Target, a winged helix-turn-helix transcriptional regulator from a Nanoarchaeota archaeon: MESEELIGYIYSSSLRRDVIKFLEKNTRARPIEIAKSIGKYQSHISNVLIAFEKEGLVKCITPQKRTWRVYTLTEVGKNVSKRL

Starting antibody Fv: VH: DVQLQESGPGLVKPSQSLSLTCTVTGYSITSGRAWNWIRQFPGNELEWMGYIYSSGSTSYNPSLKSRISITRDTSKNQFFLQLNPVTTEDTATYYCARHLGFRSILGYWGQGTLVTVSA VL: DIKMTQSPSLMSASPGEKVTMTCSASSSIDFVYWYQQKPRSSPKPWIYLTSRLMSGVPARFSGSGSGTSYSLTISSMEAEDAATYYCQQVETLPFTFGAGTKLEIK

Binder residues are marked HC (heavy chain) or LC (light chain), unmarked residues are the target's, and numbering is sequential along each chain. Every structure and outcome below was computed, and none was confirmed by experiment.

The site was rich in glutamate. HC Phe102 packed against the helical residues Leu6, Tyr9 and Glu55, while HC Arg103 formed a salt bridge with Glu2 and CDR-H2 hydrogen-bonded to Glu5. LC Asp30 and LC Phe31 lay against Thr74, and LC Leu49 and LC Arg52 met Glu53. Each mutant was compared with its parent, the best design at that point.

Mutant HC Ile105Phe + LC Val90Gly behaved in the prediction as a severely compromised binder. Neither CDR3 residue had made steady target contact, and the mutant could not be placed reliably, so contacts did not explain the loss. Adding bulk to one loop and removing it from the other may have disturbed their shapes.

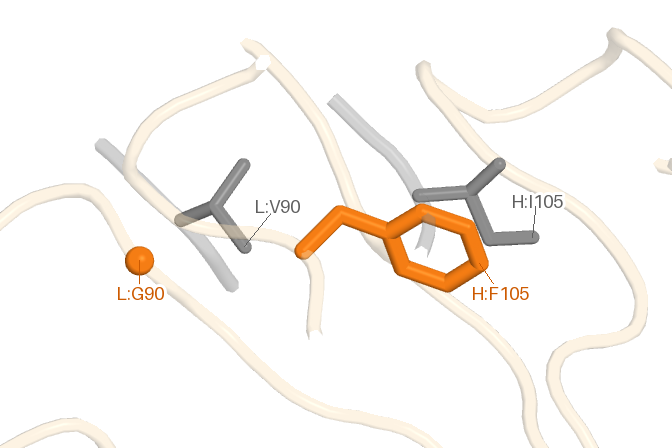
HC Ile105Phe + LC Val90Gly, with old side chains gray and new ones orange; target residues, blue in other close-ups, are too distant to appear. Throughout, dashed lines are the polar contacts of just the one model drawn; a bond that most other predictions lack is treated as absent in the text.

The interface after HC Tyr53Trp + HC Arg103Gln was predicted to be far less stable, with no dependable binding pose. HC Tyr53 in CDR-H2 had rested on Ser3, and HC Arg103 in CDR-H3 had paired with Glu2. Glutamine cannot form that salt bridge, and tryptophan may have been too large.

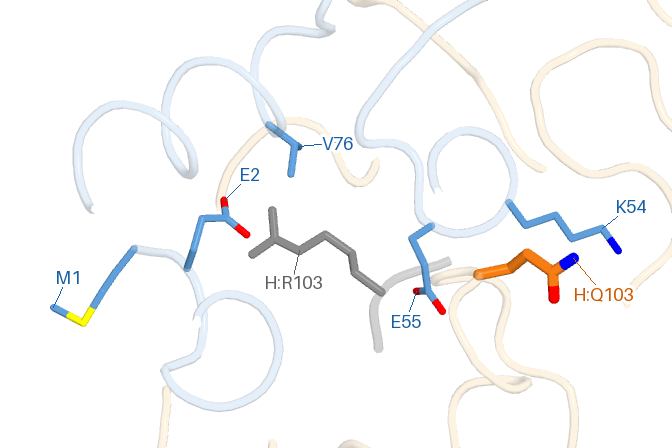
HC Arg103Gln on the parent's pose, near Glu2, Glu55 and Val76.

The HC Gly101Lys + LC Glu91Arg change hurt predicted binding badly and left the pose uncertain. HC Gly101 had only grazed Glu55, as LC Glu91 had Glu75 and Val76. Positive charge can suit an acidic surface, but these long side chains may not have fitted, or CDR-H3 may have needed glycine's flexibility.

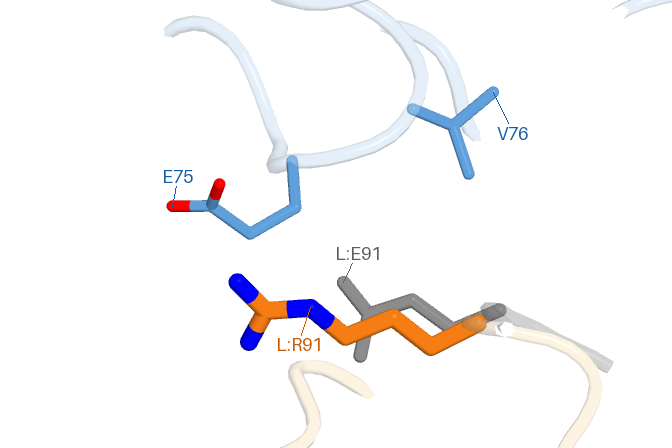
LC Glu91Arg on the parent's pose, near Glu75 and Val76.

For HC Ser54Asn + HC Ser55Gly, the computed call was far worse. Both CDR-H2 serines had hydrogen-bonded to Glu5, the first through its side chain and the second through its backbone. No reliable complex emerged, perhaps because a longer amide and a looser backbone misaligned those donors.

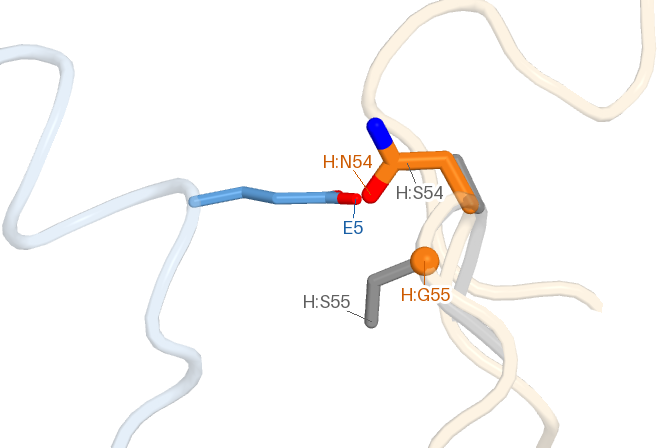
HC Ser54Asn + HC Ser55Gly on the parent's pose, beside Glu5.

Mutant LC Leu49Asp + LC Arg52Thr was modelled as a much poorer binder, without a settled pose. In CDR-L2, the leucine had packed against Glu53 and the arginine had made a salt bridge to it. Removing the positive partner while adding a carboxylate probably turned attraction into repulsion.

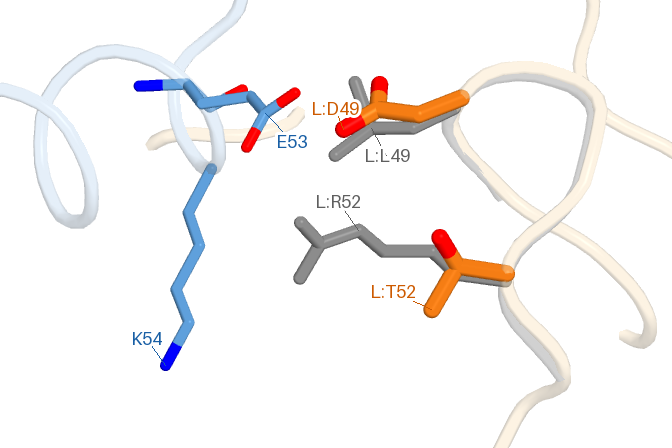
LC Leu49Asp + LC Arg52Thr on the parent's pose, with Glu53 and Lys54.

The modelled interface after LC Leu49Asn + LC Glu91Gln was plausibly more stable, and this mutant became the parent. LC Asn49 replaced packing on Glu53 with a hydrogen bond to its backbone. In CDR-L3, LC Gln91 settled against Glu75, perhaps because like charges no longer held them apart. HC Arg103 also gained contact with Val76. Neither mutation was tested alone.

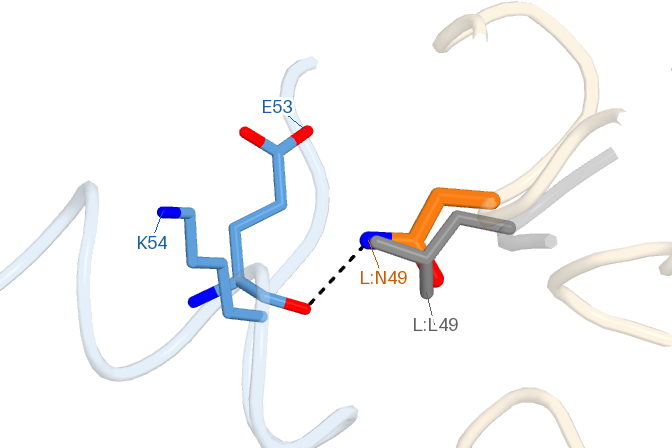
LC Leu49Asn beside Glu53 and Lys54.

The HC Trp35Gln + HC Tyr53Ser change helped predicted binding and was carried forward. HC Ser53 traded ring packing on Ser3 for a hydrogen bond to Glu5, and HC Ser55 added another, so small hydroxyls now clustered around that carboxylate. HC Arg33 gained a salt bridge with Glu55. HC position 35, in CDR-H1, had no steady contact before or after, so any contribution was presumably indirect.

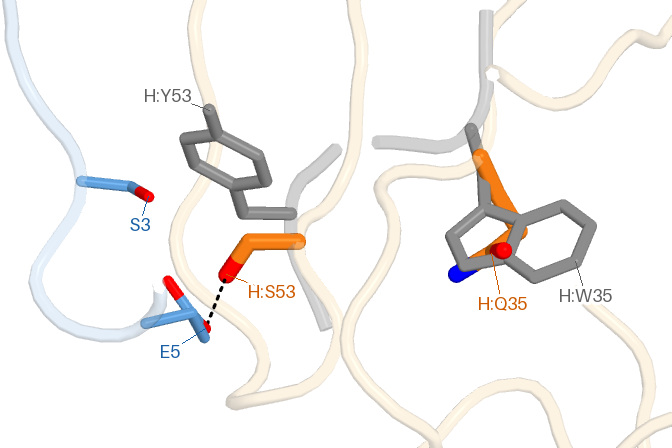
HC Trp35Gln + HC Tyr53Ser, with Ser3 and Glu5.

For LC Asn49Gly + LC Leu93Gln, the computed call was better, making this the new parent. Both positions lost contact: LC Gly49 only brushed Glu53, and LC Gln93 gave up a faint touch on Met1. However, the backbones of HC Arg103 and HC Ser104 now bonded to the Glu55 side chain, replacing the HC Arg33 salt bridge and a bond between backbones. LC Phe31 shifted its packing from Lys59 to Gly56. The gain may have come from this reseating.

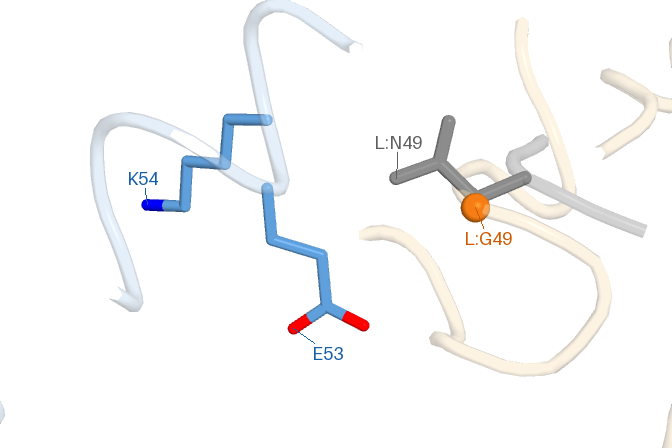
LC Asn49Gly beside Glu53 and Lys54.

Mutant LC Phe31Asn + LC Arg52Lys behaved as a weaker binder in the prediction. The CDR-L1 ring had covered Gly56 and Thr74, whereas asparagine merely skimmed Val58, Lys59 and Thr74. LC Lys52 kept the Glu53 salt bridge, making the missing ring the likelier cause. The bonds around Glu55 also reverted to their earlier arrangement, and HC Ser54 lost its bond to Glu5.

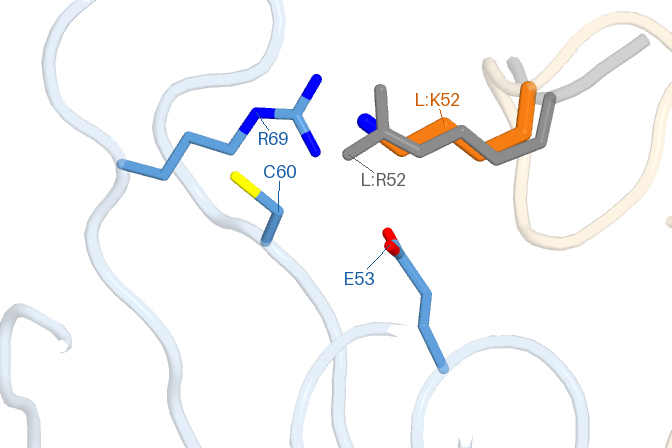
LC Arg52Lys with Glu53, Cys60 and Arg69.

The interface after HC Phe102Val + HC Ser104Phe was expected to be less stable. HC Phe102 had packed against Glu5, Leu6, Tyr9 and Glu55, and both original residues had offered backbone hydrogen bonds to Glu55. Neither replacement held steady contact, and HC Ser54 and HC Ser55 lost their bonds to Glu5. Valine was probably too short to fill the ring's place.

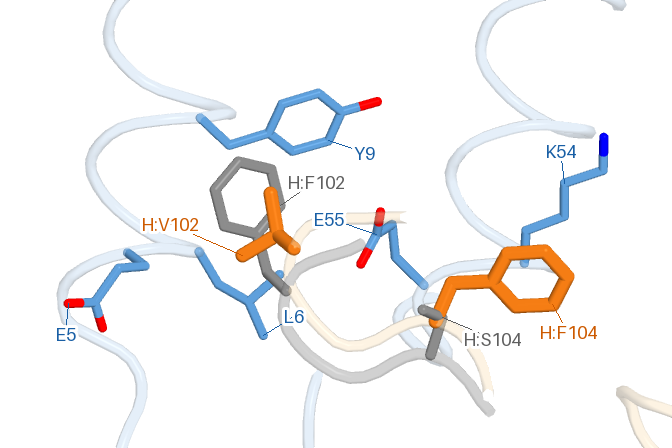
HC Phe102Val + HC Ser104Phe, with Glu5, Leu6, Tyr9 and Glu55.

The LC Phe31Asp + LC Arg52Lys change sharply reduced predicted binding. No trustworthy pose remained to show the former contacts with Gly56, Thr74 and Glu53. The same lysine had accompanied LC Asn31 in a milder loss, suggesting that a negative charge in the ring's place cost more than a neutral amide.

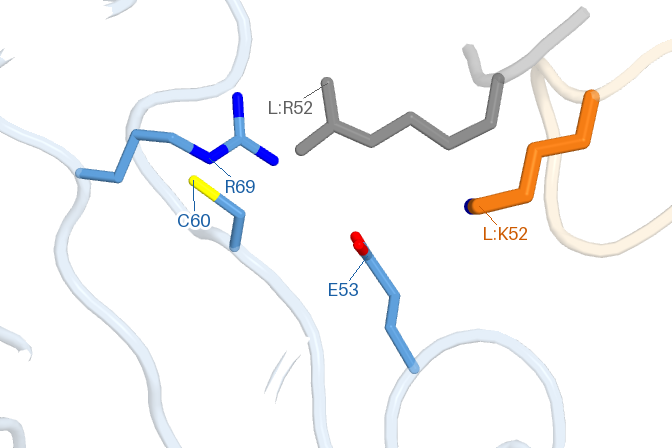
LC Arg52Lys near Glu53, Cys60 and Arg69.

For HC Ser53Tyr + HC Arg103Asn, the computed call was far worse. Tyrosine packed against Ser3 and Glu5, but the side-chain bonds from HC positions 53 and 55 to Glu5 disappeared. HC Asn103 still touched Leu6 and bonded to Glu55, yet lost the Glu2 salt bridge and Val76 packing, presumably lacking arginine's charge and reach.

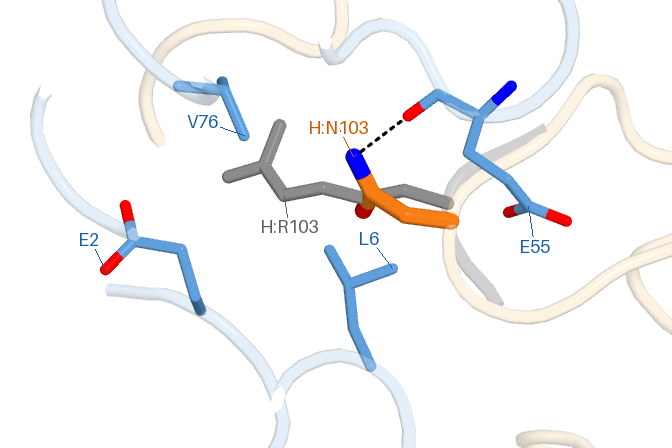
HC Arg103Asn with Glu2, Leu6, Glu55 and Val76.

Mutant HC Ser53Asp + LC Gly49Lys was predicted to be a greatly compromised binder, with no clear placement on the target. Aspartate put a negative charge where serine had donated a hydrogen bond to Glu5, probably causing repulsion. Lysine could complement Glu53, but may have crowded a spot where glycine had only just met it.

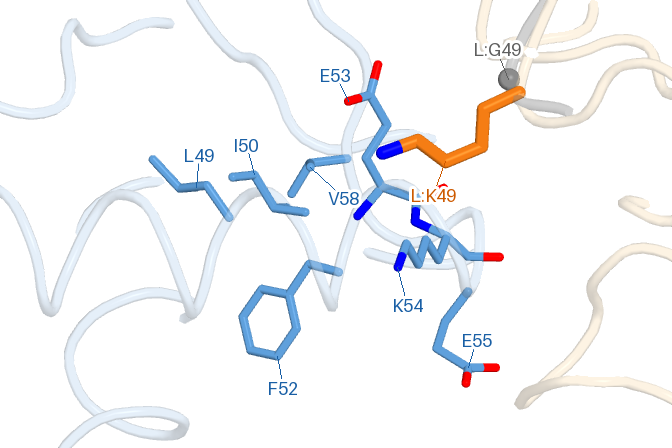
LC Gly49Lys on the parent's pose, near Phe52, Glu53, Lys54 and Glu55.

The modelled interface after HC Ser104Gln + LC Asp30Asn was plausibly far less stable, and its geometry was unresolved. In the parent, LC Asp30 had packed against Thr74, bonded to the Glu75 backbone and formed a salt bridge with Lys59, which a neutral amide cannot do. The larger glutamine may also have disturbed the HC Ser104 backbone bond to Glu55.

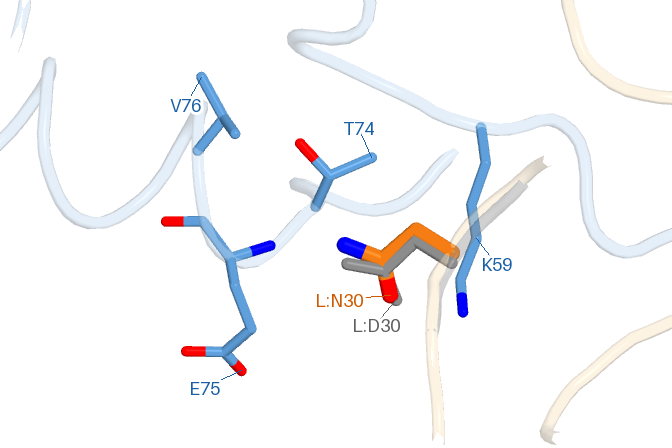
LC Asp30Asn on the parent's pose, with Lys59, Thr74 and Glu75.

The HC Ile105Leu + LC Tyr48Leu change hurt computed binding severely. HC Leu105 lost a marginal contact with Lys54, while LC Leu48, in the framework, still packed against that lysine as tyrosine had. Elsewhere, HC Ser53 lost its bond to Glu5. These modest differences did not fully explain so large a drop.

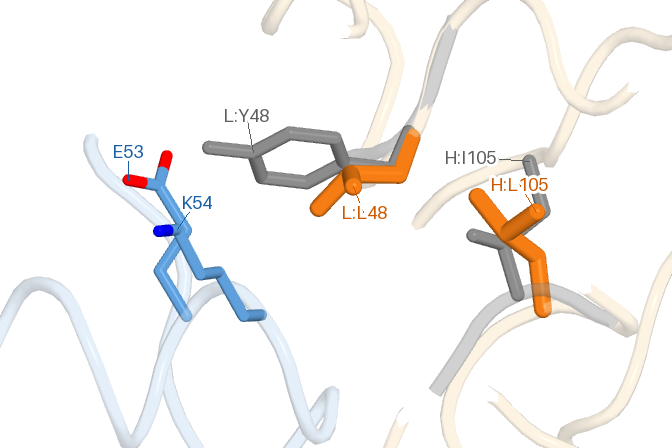
HC Ile105Leu + LC Tyr48Leu, with Glu53 and Lys54.

The best design overall carried HC Trp35Gln + HC Tyr53Ser + LC Leu49Gly + LC Glu91Gln + LC Leu93Gln. It had a confidently modelled interface and was predicted to bind far better than the starting Fv.

Final sequence: VH: DVQLQESGPGLVKPSQSLSLTCTVTGYSITSGRAQNWIRQFPGNELEWMGYISSSGSTSYNPSLKSRISITRDTSKNQFFLQLNPVTTEDTATYYCARHLGFRSILGYWGQGTLVTVSA VL: DIKMTQSPSLMSASPGEKVTMTCSASSSIDFVYWYQQKPRSSPKPWIYGTSRLMSGVPARFSGSGSGTSYSLTISSMEAEDAATYYCQQVQTQPFTFGAGTKLEIK

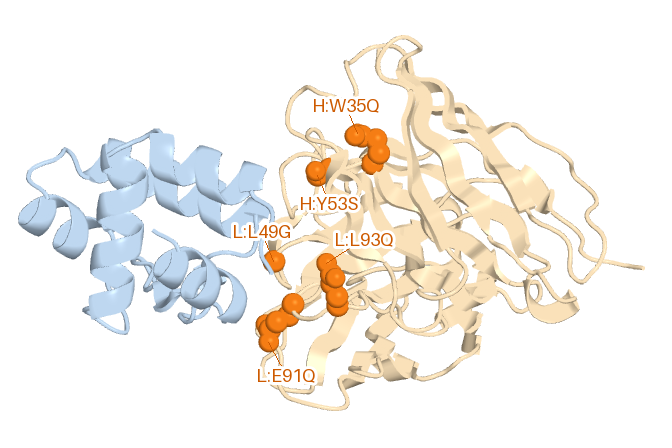
The final complex, with the target pale blue, the binder pale orange and mutated side chains as orange spheres.

The predictions favored a binder that met this target's glutamates with hydrogen-bond donors and well-placed positive charges: serines at HC 53–55 for Glu5, the HC 102–104 backbone for Glu55, HC Arg103 for Glu2 and a basic residue at LC 52 for Glu53. They also favored aromatic rings at HC 102, against Leu6 and Tyr9, and at LC 31, against Gly56 and Thr74. The best combination had LC Asp30 opposite Lys59, LC Tyr48 on Lys54, glycine at LC 49 and neutral glutamine at LC 91.

They disfavored new acids beside Glu5 or Glu53 or at LC 31, loss of the rings or of HC Arg103, and extra bulk at HC 101, 104 or 105. Because mutations always came in pairs, these single-position preferences remained inferences.